A tryptophan, the only one in its chain, sits on a helix of our target, a bacterial TusA-family sulfurtransferase. Nearby lie a second helix with several hydrophobic side chains and a loop carrying a cysteine and a proline. The binder facing this site is an antibody Fv.

The target: MDVKEDHLLDARGLKCPMPSVKTALALEQLESGGIVKVIIDDPVSRNDLPQWVKGNGHHVLGIEEKDDCVEVYVKKGGG

The starting antibody: VH: DVKLVESGGGLVKPGGSLKLSCAASGFTFSRYFMSWVRQTPEKRLEWVAIILDSGSLAYYSDSVKGRFTISRDNAKNTLYLQMSSLKSEDTAMYYCTRGGQTAEVGLSLAYWGQGTSVTVSS VL: DIQMTQSPASLSASVGETVTITCRASGNIGKDLAWYQQKQGKSPQLLVYNANNLEDGVPSRFSGSGSGTQYSLKINSLQPEDFGSYYCQHAWSAPFTFGGGTKLEIK

Predicted complex (target, then binder):
């Protein structure tokens, strides 16, 4: 995915709900429209992180599958 | 000032049910993950459950899974804990808790209510 | 699940002494460790977050240290108001387990 993130969050090794918690904290530091790239390897978080993002008024711009992880691109919503 | 006030505790028989409430004020409730933590009569602290800020996802300790449901009403700034199939080991002081303001504090529990007491006894 | 082993369970010390309380995690918790103080009849209060950062308003005689699986809370020059119980907790992943607690009593 050719999206330039404003912040990289490497959440590999973390299990649910920690990738969502860390994403929430990273988004607090960004303005509306800011982009966080989140790297996760927890199977449960693959489903839970996108759900949390959408449930909180943010946008999943894309999800890229890698060999050992998933990269989730999150755009901060307007509130 | 952040304020958390629990209510709804009491005496209940084993197998019974009880619903706890936590009234929150002094912060934008809908932006924070919320947790319940309990303290047993032996003074052990046990994390019970966490609910994400929208209320869409919740996670539980193994000791309460399937019996307790954490929920929230963001319009009323209120956190809930529905407890069912109560056991004597659920006897504890139940605290409503919130993490800190900054990313660095994270889920460390910077704010605690006064607690509400639950006694499960025949 | 990550378990926290806290020691000692109780501790007696005199005003002015230095005490150390330890917590061992059953797996690496990446310094996502908090320390709480609970005075009798009160709710717990956050002292330290991220293993070594003091919460606002906490006296500098408190310090946290550690990494990986081994963590410590040190109280220098113990004061009368430091009586109570101390708990560690990790925030690495659910379940967010606590240590068993340490009751600090003055001689």
């Amino acid at each position: 995915m050719d999206v330039k993130e404003d912040h990289l969050l490497d959440a590999r090794g973390l299990k649910c709900p920690m990738p969502s918690v860390k994403t929430a904290l990273a988004l607090e530091q960004l303005e509306s429209g800011g982009i966080v790239k989140v790297i996760i390897d927890d199977p449960v978080s693959r489903n839970d992180l996108p759900q949390w993002v959408k449930g909180n008024g943010h946008h999943v711009l894309g999800i890229e599958e890698k060999d050992d992880c998933v990269e989730v691109y999150v755009k901060k919503g307007g509130g | 000032d952040v304020k958390l006030v629990e209510s709804g505790g009491g005496l209940v028989k084993p197998g019974g049910s009880l619903k706890l409430s936590c009234a929150a004020s002094g912060f934008t409730f809908s932006r924070y993950f919320m947790s319940w933590v309990r303290q047993t009569p032996e003074k052990r602290l046990e994390w019970v459950a966490i609910i994400l800020d929208s209320g869409s996802l919740a996670y539980y300790s193994d000791s309460v899974k399937g019996r307790f449901t954490i929920s929230r009403d963001n319009a009323k700034n209120t956190l809930y804990l529905q407890m069912s199939s109560l056991k004597s080991e659920d006897t504890a002081m139940y605290y409503c808790t919130r993490g800190g303001q900054t990313a660095e504090v994270g889920l460390s529990l910077a704010y605690w209510g006064q607690g509400t007491s639950v006694t499960v006894s025949s | 699940d990550i378990q926290m082993t806290q020691s000692p369970a109780s501790l007696s010390a005199s005003v002015g002494e230095t005490v150390t309380i330890t917590c061992r995690a059953s797996g690496n918790i990446g310094k996502d460790l908090a320390w709480y103080q609970q005075k009798q009849g009160k709710s717990p209060q956050l002292l330290v977050y991220n293993a070594n950062n003091l919460e606002d308003g906490v006296p500098s005689r408190f310090s946290g240290s550690g990494s990986g699986t081994q963590y410590s809370l040190k109280i220098n020059s113990l004061q009368p108001e430091d009586f109570g119980s101390y708990y560690c907790q990790h925030a690495w992943s659910a379940p967010f387990t606590f240590g068993g607690g340490t009751k600090l009593e003055i001689k």

Every structure and outcome here comes from computation, with no affinity measured. Antibody residues are marked HC (heavy chain) or LC (light chain) and numbered sequentially along each chain; unmarked residues are the target's. Each mutant is built on the best design so far, the incumbent, and compared with it.

Does HC G55A reduce the antibody's affinity for the target? No, predicted binding is about the same. Neither glycine nor alanine makes a lasting contact from this spot in CDR-H2, so the added methyl group seems to have nothing to work with. The starting design remains the incumbent.

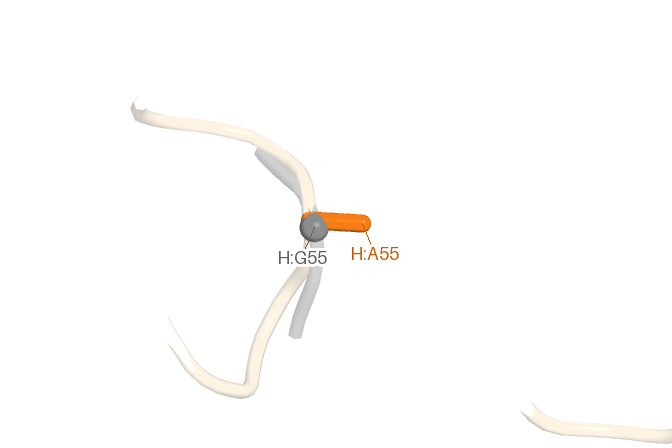
HC G55A, with no target residue near enough to draw; close-ups show the old side chain in gray, the new one in orange and target residues in blue. The close-ups each come from a single predicted structure, whose polar contacts are dashed; the text goes by what most predictions agree on, which may be fewer bonds.

Does HC A103F tend to improve or spoil binding? It is predicted to spoil it. HC Ala103, in CDR-H3, only grazes Leu25 and Gln29. With phenylalanine there, the complex cannot be placed reliably, perhaps because a rigid ring fits poorly against this helix.

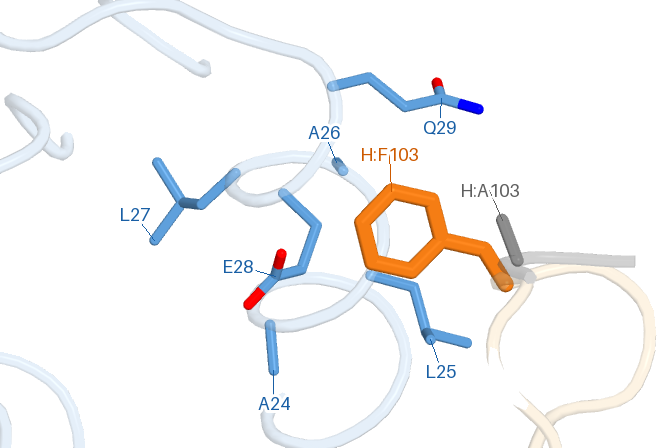
HC A103F laid onto the earlier design's pose, beside target residues Ala24 through Gln29.

What is the verdict on HC Y32A + HC A103L: tighter, looser or the same? Tighter, by prediction, and this pair becomes the incumbent. HC Leu103 packs against Leu25, and HC Leu52 gains contact with Pro17. HC position 32, in CDR-H1, has no steady partner before or after. A flexible leucine plausibly suits Leu25 better than a short alanine or a stiff ring, but the edits arrive together, so neither can claim the credit.

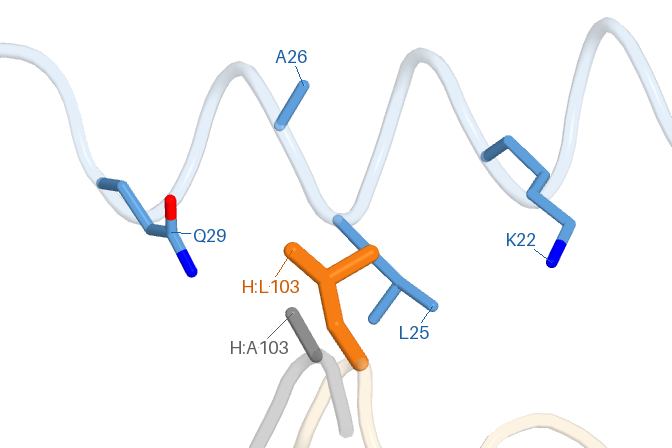
HC A103L with the target's Lys22, Leu25, Ala26 and Gln29.

Good or bad for binding: HC S54G? Good, the model says, and the edit is kept. Glycine gives up the serine's hydrogen bond to Asn56, while neighboring HC Asp53 trades its side-chain bond to Asn56 for one involving backbone. Glycine's flexibility may let CDR-H2 settle more comfortably here.

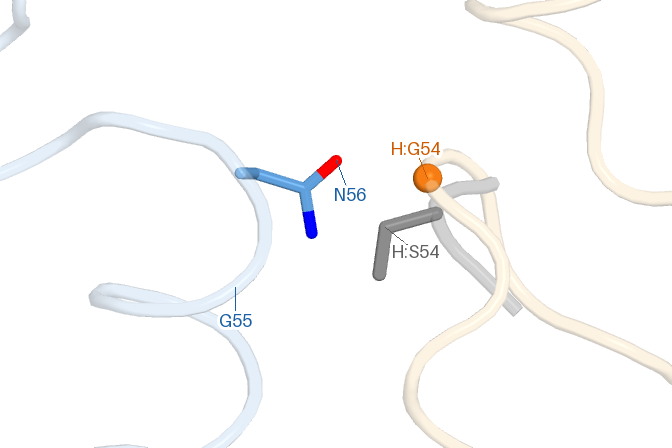
HC S54G near the target's Gly55 and Asn56.

Might HC D53I be expected to bind more poorly? Yes, far more poorly. HC Asp53 both lies against Trp52 and hydrogen-bonds to it, besides making that backbone bond with Asn56. Isoleucine's side chain cannot hydrogen-bond, a likely reason the mutant finds no dependable binding arrangement.

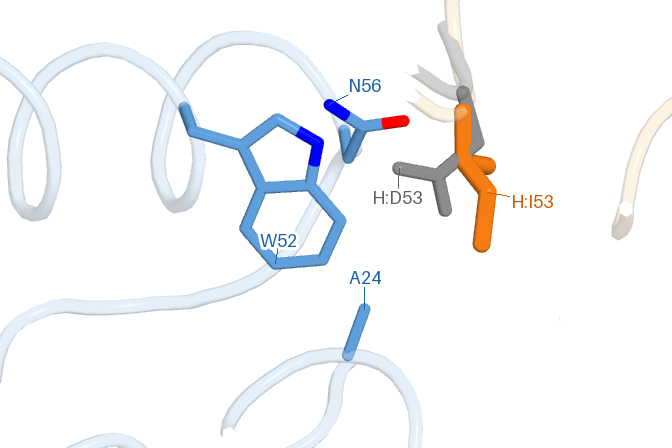
HC D53I with the target's Ala24, Trp52 and Asn56.

Does LC A91L lower affinity? No, it raises predicted affinity and joins the incumbent. This CDR-L3 position only brushes Met18, whether it holds alanine or leucine, so the contacts do not explain the gain.

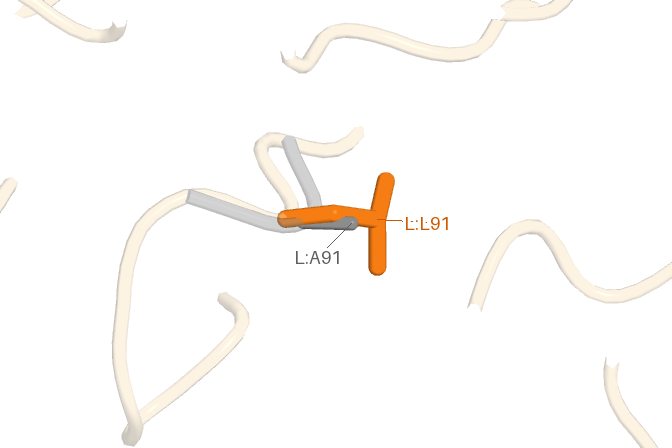
LC A91L, with no target residue close enough to be drawn.

Would HC L57I improve binding or spoil it? The prediction is that it spoils it. In CDR-H2, both leucine and isoleucine rest against Asp48, Gln51 and Trp52. With the partners unchanged, the cause is unclear, though isoleucine branches nearer the backbone and may fit them less snugly.

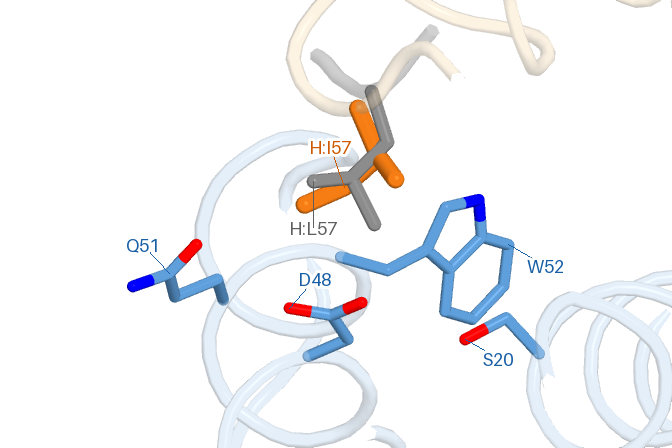
HC L57I with the target's Ser20, Asp48, Gln51 and Trp52.

Tighter, looser or the same with HC D53N? Looser, as modelled. Asparagine keeps the hydrogen bond to Trp52 but loses the packing against it and the backbone bond with Asn56. Even this close relative of aspartate reproduces only part of its role.

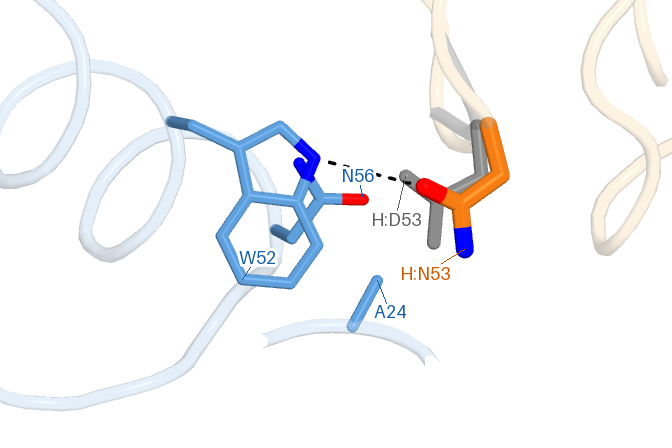
HC D53N with the target's Ala24, Trp52 and Asn56.

Is HC T102S good or bad for binding? Neither, by prediction, so the incumbent stays. Threonine and serine alike sit at the fringe of Leu25, which suggests this CDR-H3 methyl group matters little. Elsewhere, LC Ser93 loses its packing against Lys15, at no evident cost.

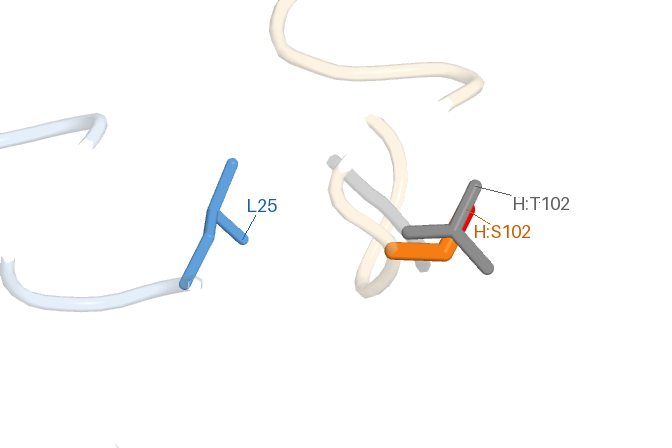
HC T102S beside the target's Leu25.

Should we expect HC Y59I to bind more poorly? Yes, poorer binding is expected. HC Tyr59, in CDR-H2, lays its ring against Cys16 and Pro17 and hydrogen-bonds to Asp48, whereas isoleucine just skims Pro17 and Val21. The antibody shifts, pulling HC Phe33 off Val21 and HC Leu52 off Pro17 and Trp52. HC Arg31 gains a hydrogen bond to the backbone of Glu28, but HC Asp53 ends up against that residue's like charge. The tyrosine appears to hold the antibody in register.

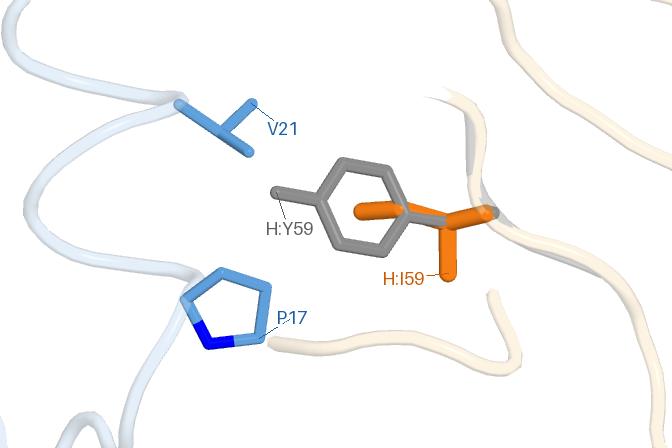
HC Y59I with the target's Pro17 and Val21, the old binder laid onto the new pose.

Does HC L57D reduce affinity? Yes, predicted affinity falls sharply. Leucine's packing against Asp48, Gln51 and Trp52 dwindles to a faint touch on Trp52, and HC Ser56 loses its backbone hydrogen bond with Gln51. Aspartate offers less nonpolar surface and is probably repelled by Asp48.

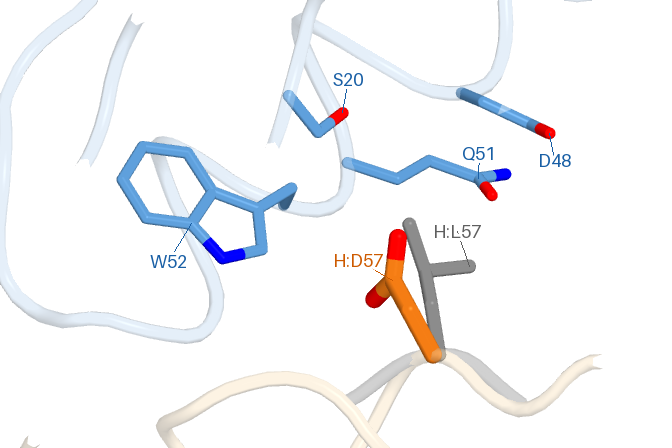
HC L57D with the target's Ser20, Asp48, Gln51 and Trp52.

Does HC L107Y tend to help binding or hurt it? It hurts it in the model. HC Leu107, in CDR-H3, nestles against Met18 and Val21, which tyrosine hardly touches despite its size. The link from HC Ser56 to Gln51 also goes. LC Asp32 gains a salt bridge with Lys22 and LC Trp92 a hydrogen bond to the backbone of Gly13, but these apparently cannot replace a well-seated leucine.

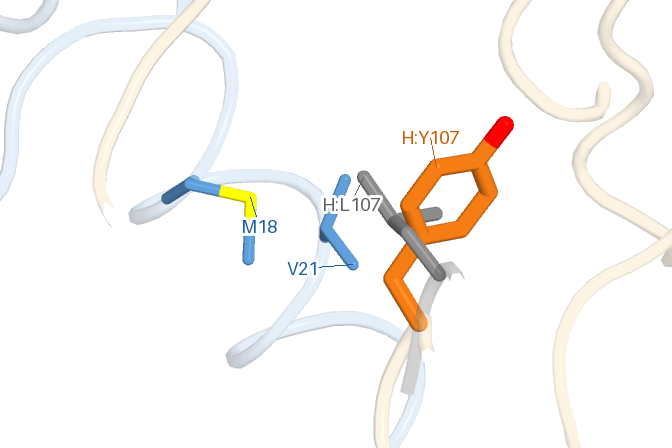
HC L107Y with the target's Met18 and Val21.

And the verdict on HC D53T + LC A94W? Predicted binding is looser. Threonine hydrogen-bonds to Trp52 and Asn56 but lacks aspartate's packing against the tryptophan. In CDR-L3, LC Trp94 leans on Pro17, while the backbone-to-backbone hydrogen bond that LC Ala94 made with Cys16 disappears. So does the bond between HC Ser56 and Gln51. Either edit, or both, could be responsible.

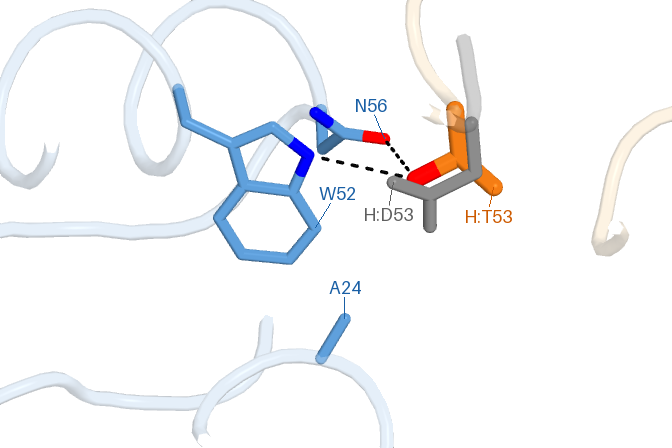
HC D53T with the target's Ala24, Trp52 and Asn56.

Good or bad: HC Y59H + HC G106R? Very bad, by prediction, with no trustworthy model of the complex. Histidine is shorter than tyrosine and may fail to span Cys16, Pro17 and Asp48. Arginine puts a long, charged side chain where a CDR-H3 glycine just met Leu25. Their effects cannot be separated.

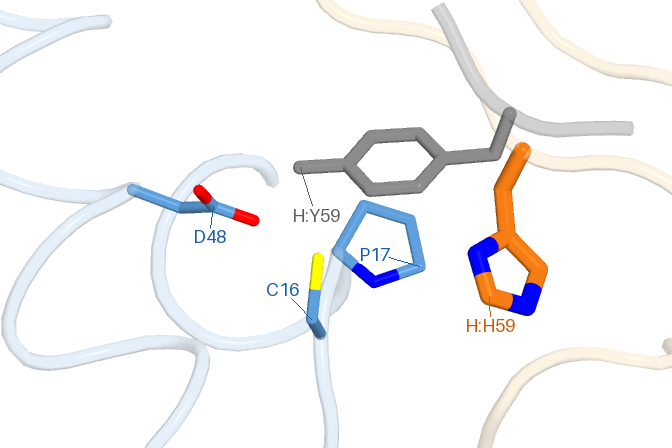
HC Y59H with the target's Cys16, Pro17 and Asp48.

Might HC L52V bind the target more poorly? Yes, much poorer binding is expected. HC Leu52 reaches from CDR-H2 to both Pro17 and Trp52, and the valine mutant has no convincing bound pose. Valine is also hydrophobic but one carbon shorter, so it probably cannot bridge the loop and the helix.

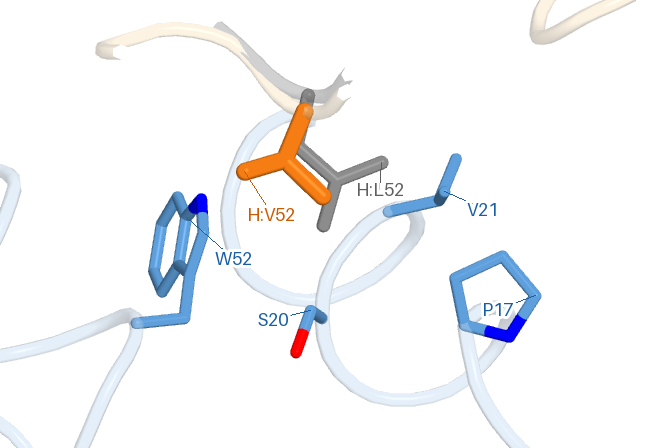
HC L52V with the target's Pro17, Ser20, Val21 and Trp52.

Does HC T102G + LC A94Y cut affinity? Yes, the computed drop is large. HC position 102 stays marginal to Leu25. LC Tyr94 packs against Cys16 instead of pairing with its backbone, and HC Ser56 again lets go of Gln51. Both mutants with an aromatic at LC position 94 lose the Cys16 bond, hinting that bulk disrupts it, though here the glycine could also be loosening CDR-H3.

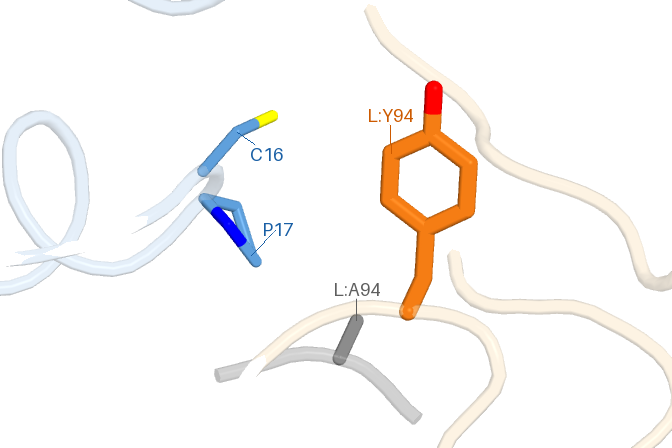
LC A94Y with the target's Cys16 and Pro17.

Does LC W92Y improve or spoil binding? It is predicted to improve it, and is carried forward. This CDR-L3 ring moves from Gly13 and Leu14 to Lys15. Lysine's long hydrocarbon stem can make a good resting place for an aromatic ring, and the smaller tyrosine may follow this loop more closely.

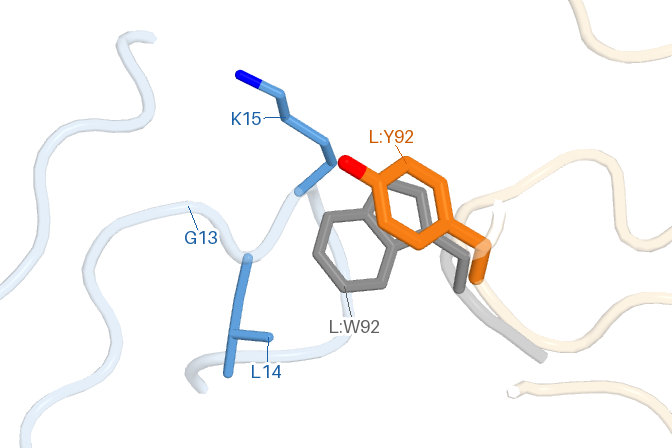
LC W92Y with the target's Gly13, Leu14 and Lys15.

Tighter, looser or the same with LC S93G? Tighter, the model says, so the edit stays. Serine packed against Lys15, while glycine only lightly meets Lys15, Cys16 and Met18. Contacts alone do not account for the gain; extra backbone freedom may help the CDR-L3 neighbors seat themselves.

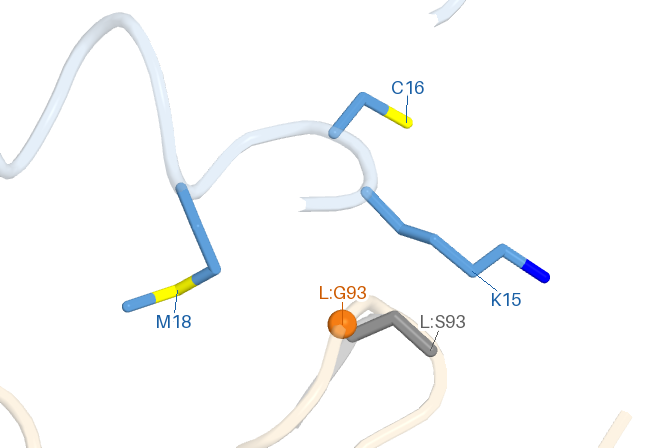
LC S93G with the target's Lys15, Cys16 and Met18.

That makes the best design HC Y32A + HC S54G + HC A103L + LC A91L + LC W92Y + LC S93G. It is predicted to bind far better than the start, with a confidently modelled interface.

Its sequence: VH: DVKLVESGGGLVKPGGSLKLSCAASGFTFSRAFMSWVRQTPEKRLEWVAIILDGGSLAYYSDSVKGRFTISRDNAKNTLYLQMSSLKSEDTAMYYCTRGGQTLEVGLSLAYWGQGTSVTVSS VL: DIQMTQSPASLSASVGETVTITCRASGNIGKDLAWYQQKQGKSPQLLVYNANNLEDGVPSRFSGSGSGTQYSLKINSLQPEDFGSYYCQHLYGAPFTFGGGTKLEIK

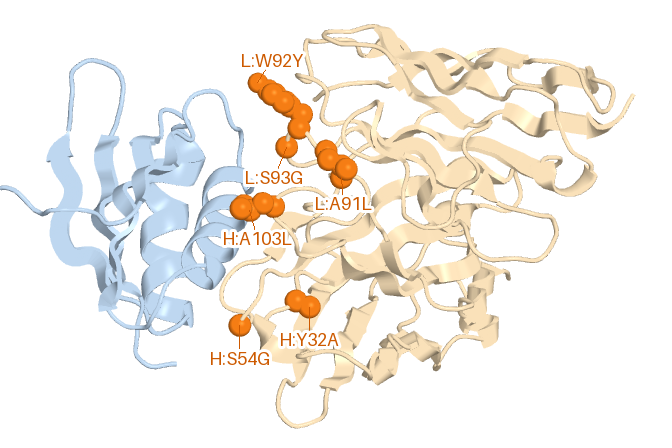
The final complex, with the target in pale blue, the binder in pale orange and side chains that differ from the start as orange spheres.

For this target, the predictions favor a precisely shaped CDR-H2. That means leucine at HC 52 between Pro17 and Trp52, aspartate at HC 53 for Trp52 and Asn56, leucine at HC 57 against Asp48, Gln51 and Trp52, and tyrosine at HC 59 linking the cysteine loop to Asp48.

The other helix takes mostly hydrophobic partners: HC Leu107 on Met18 and Val21, HC Leu103 on Leu25, and HC Phe33 across Val21, Ala24 and Leu25, with HC Arg31 forming a salt bridge to Glu28. Along the loop, LC Tyr92 rests on Lys15 and hydrogen-bonds to the backbone of Gly13, small LC Ala94 pairs with the backbone of Cys16, and LC Phe96 covers Pro17 and Met18. Glycine is favored at HC 54 and LC 93, and leucine at LC 91.

The predictions argue against aromatic rings at HC 103 and HC 107, and less conclusively at LC 94. They also disfavor a negative charge at HC 57 and even conservative swaps at HC 52, 53 and 57, where fit seems to matter as much as chemical class.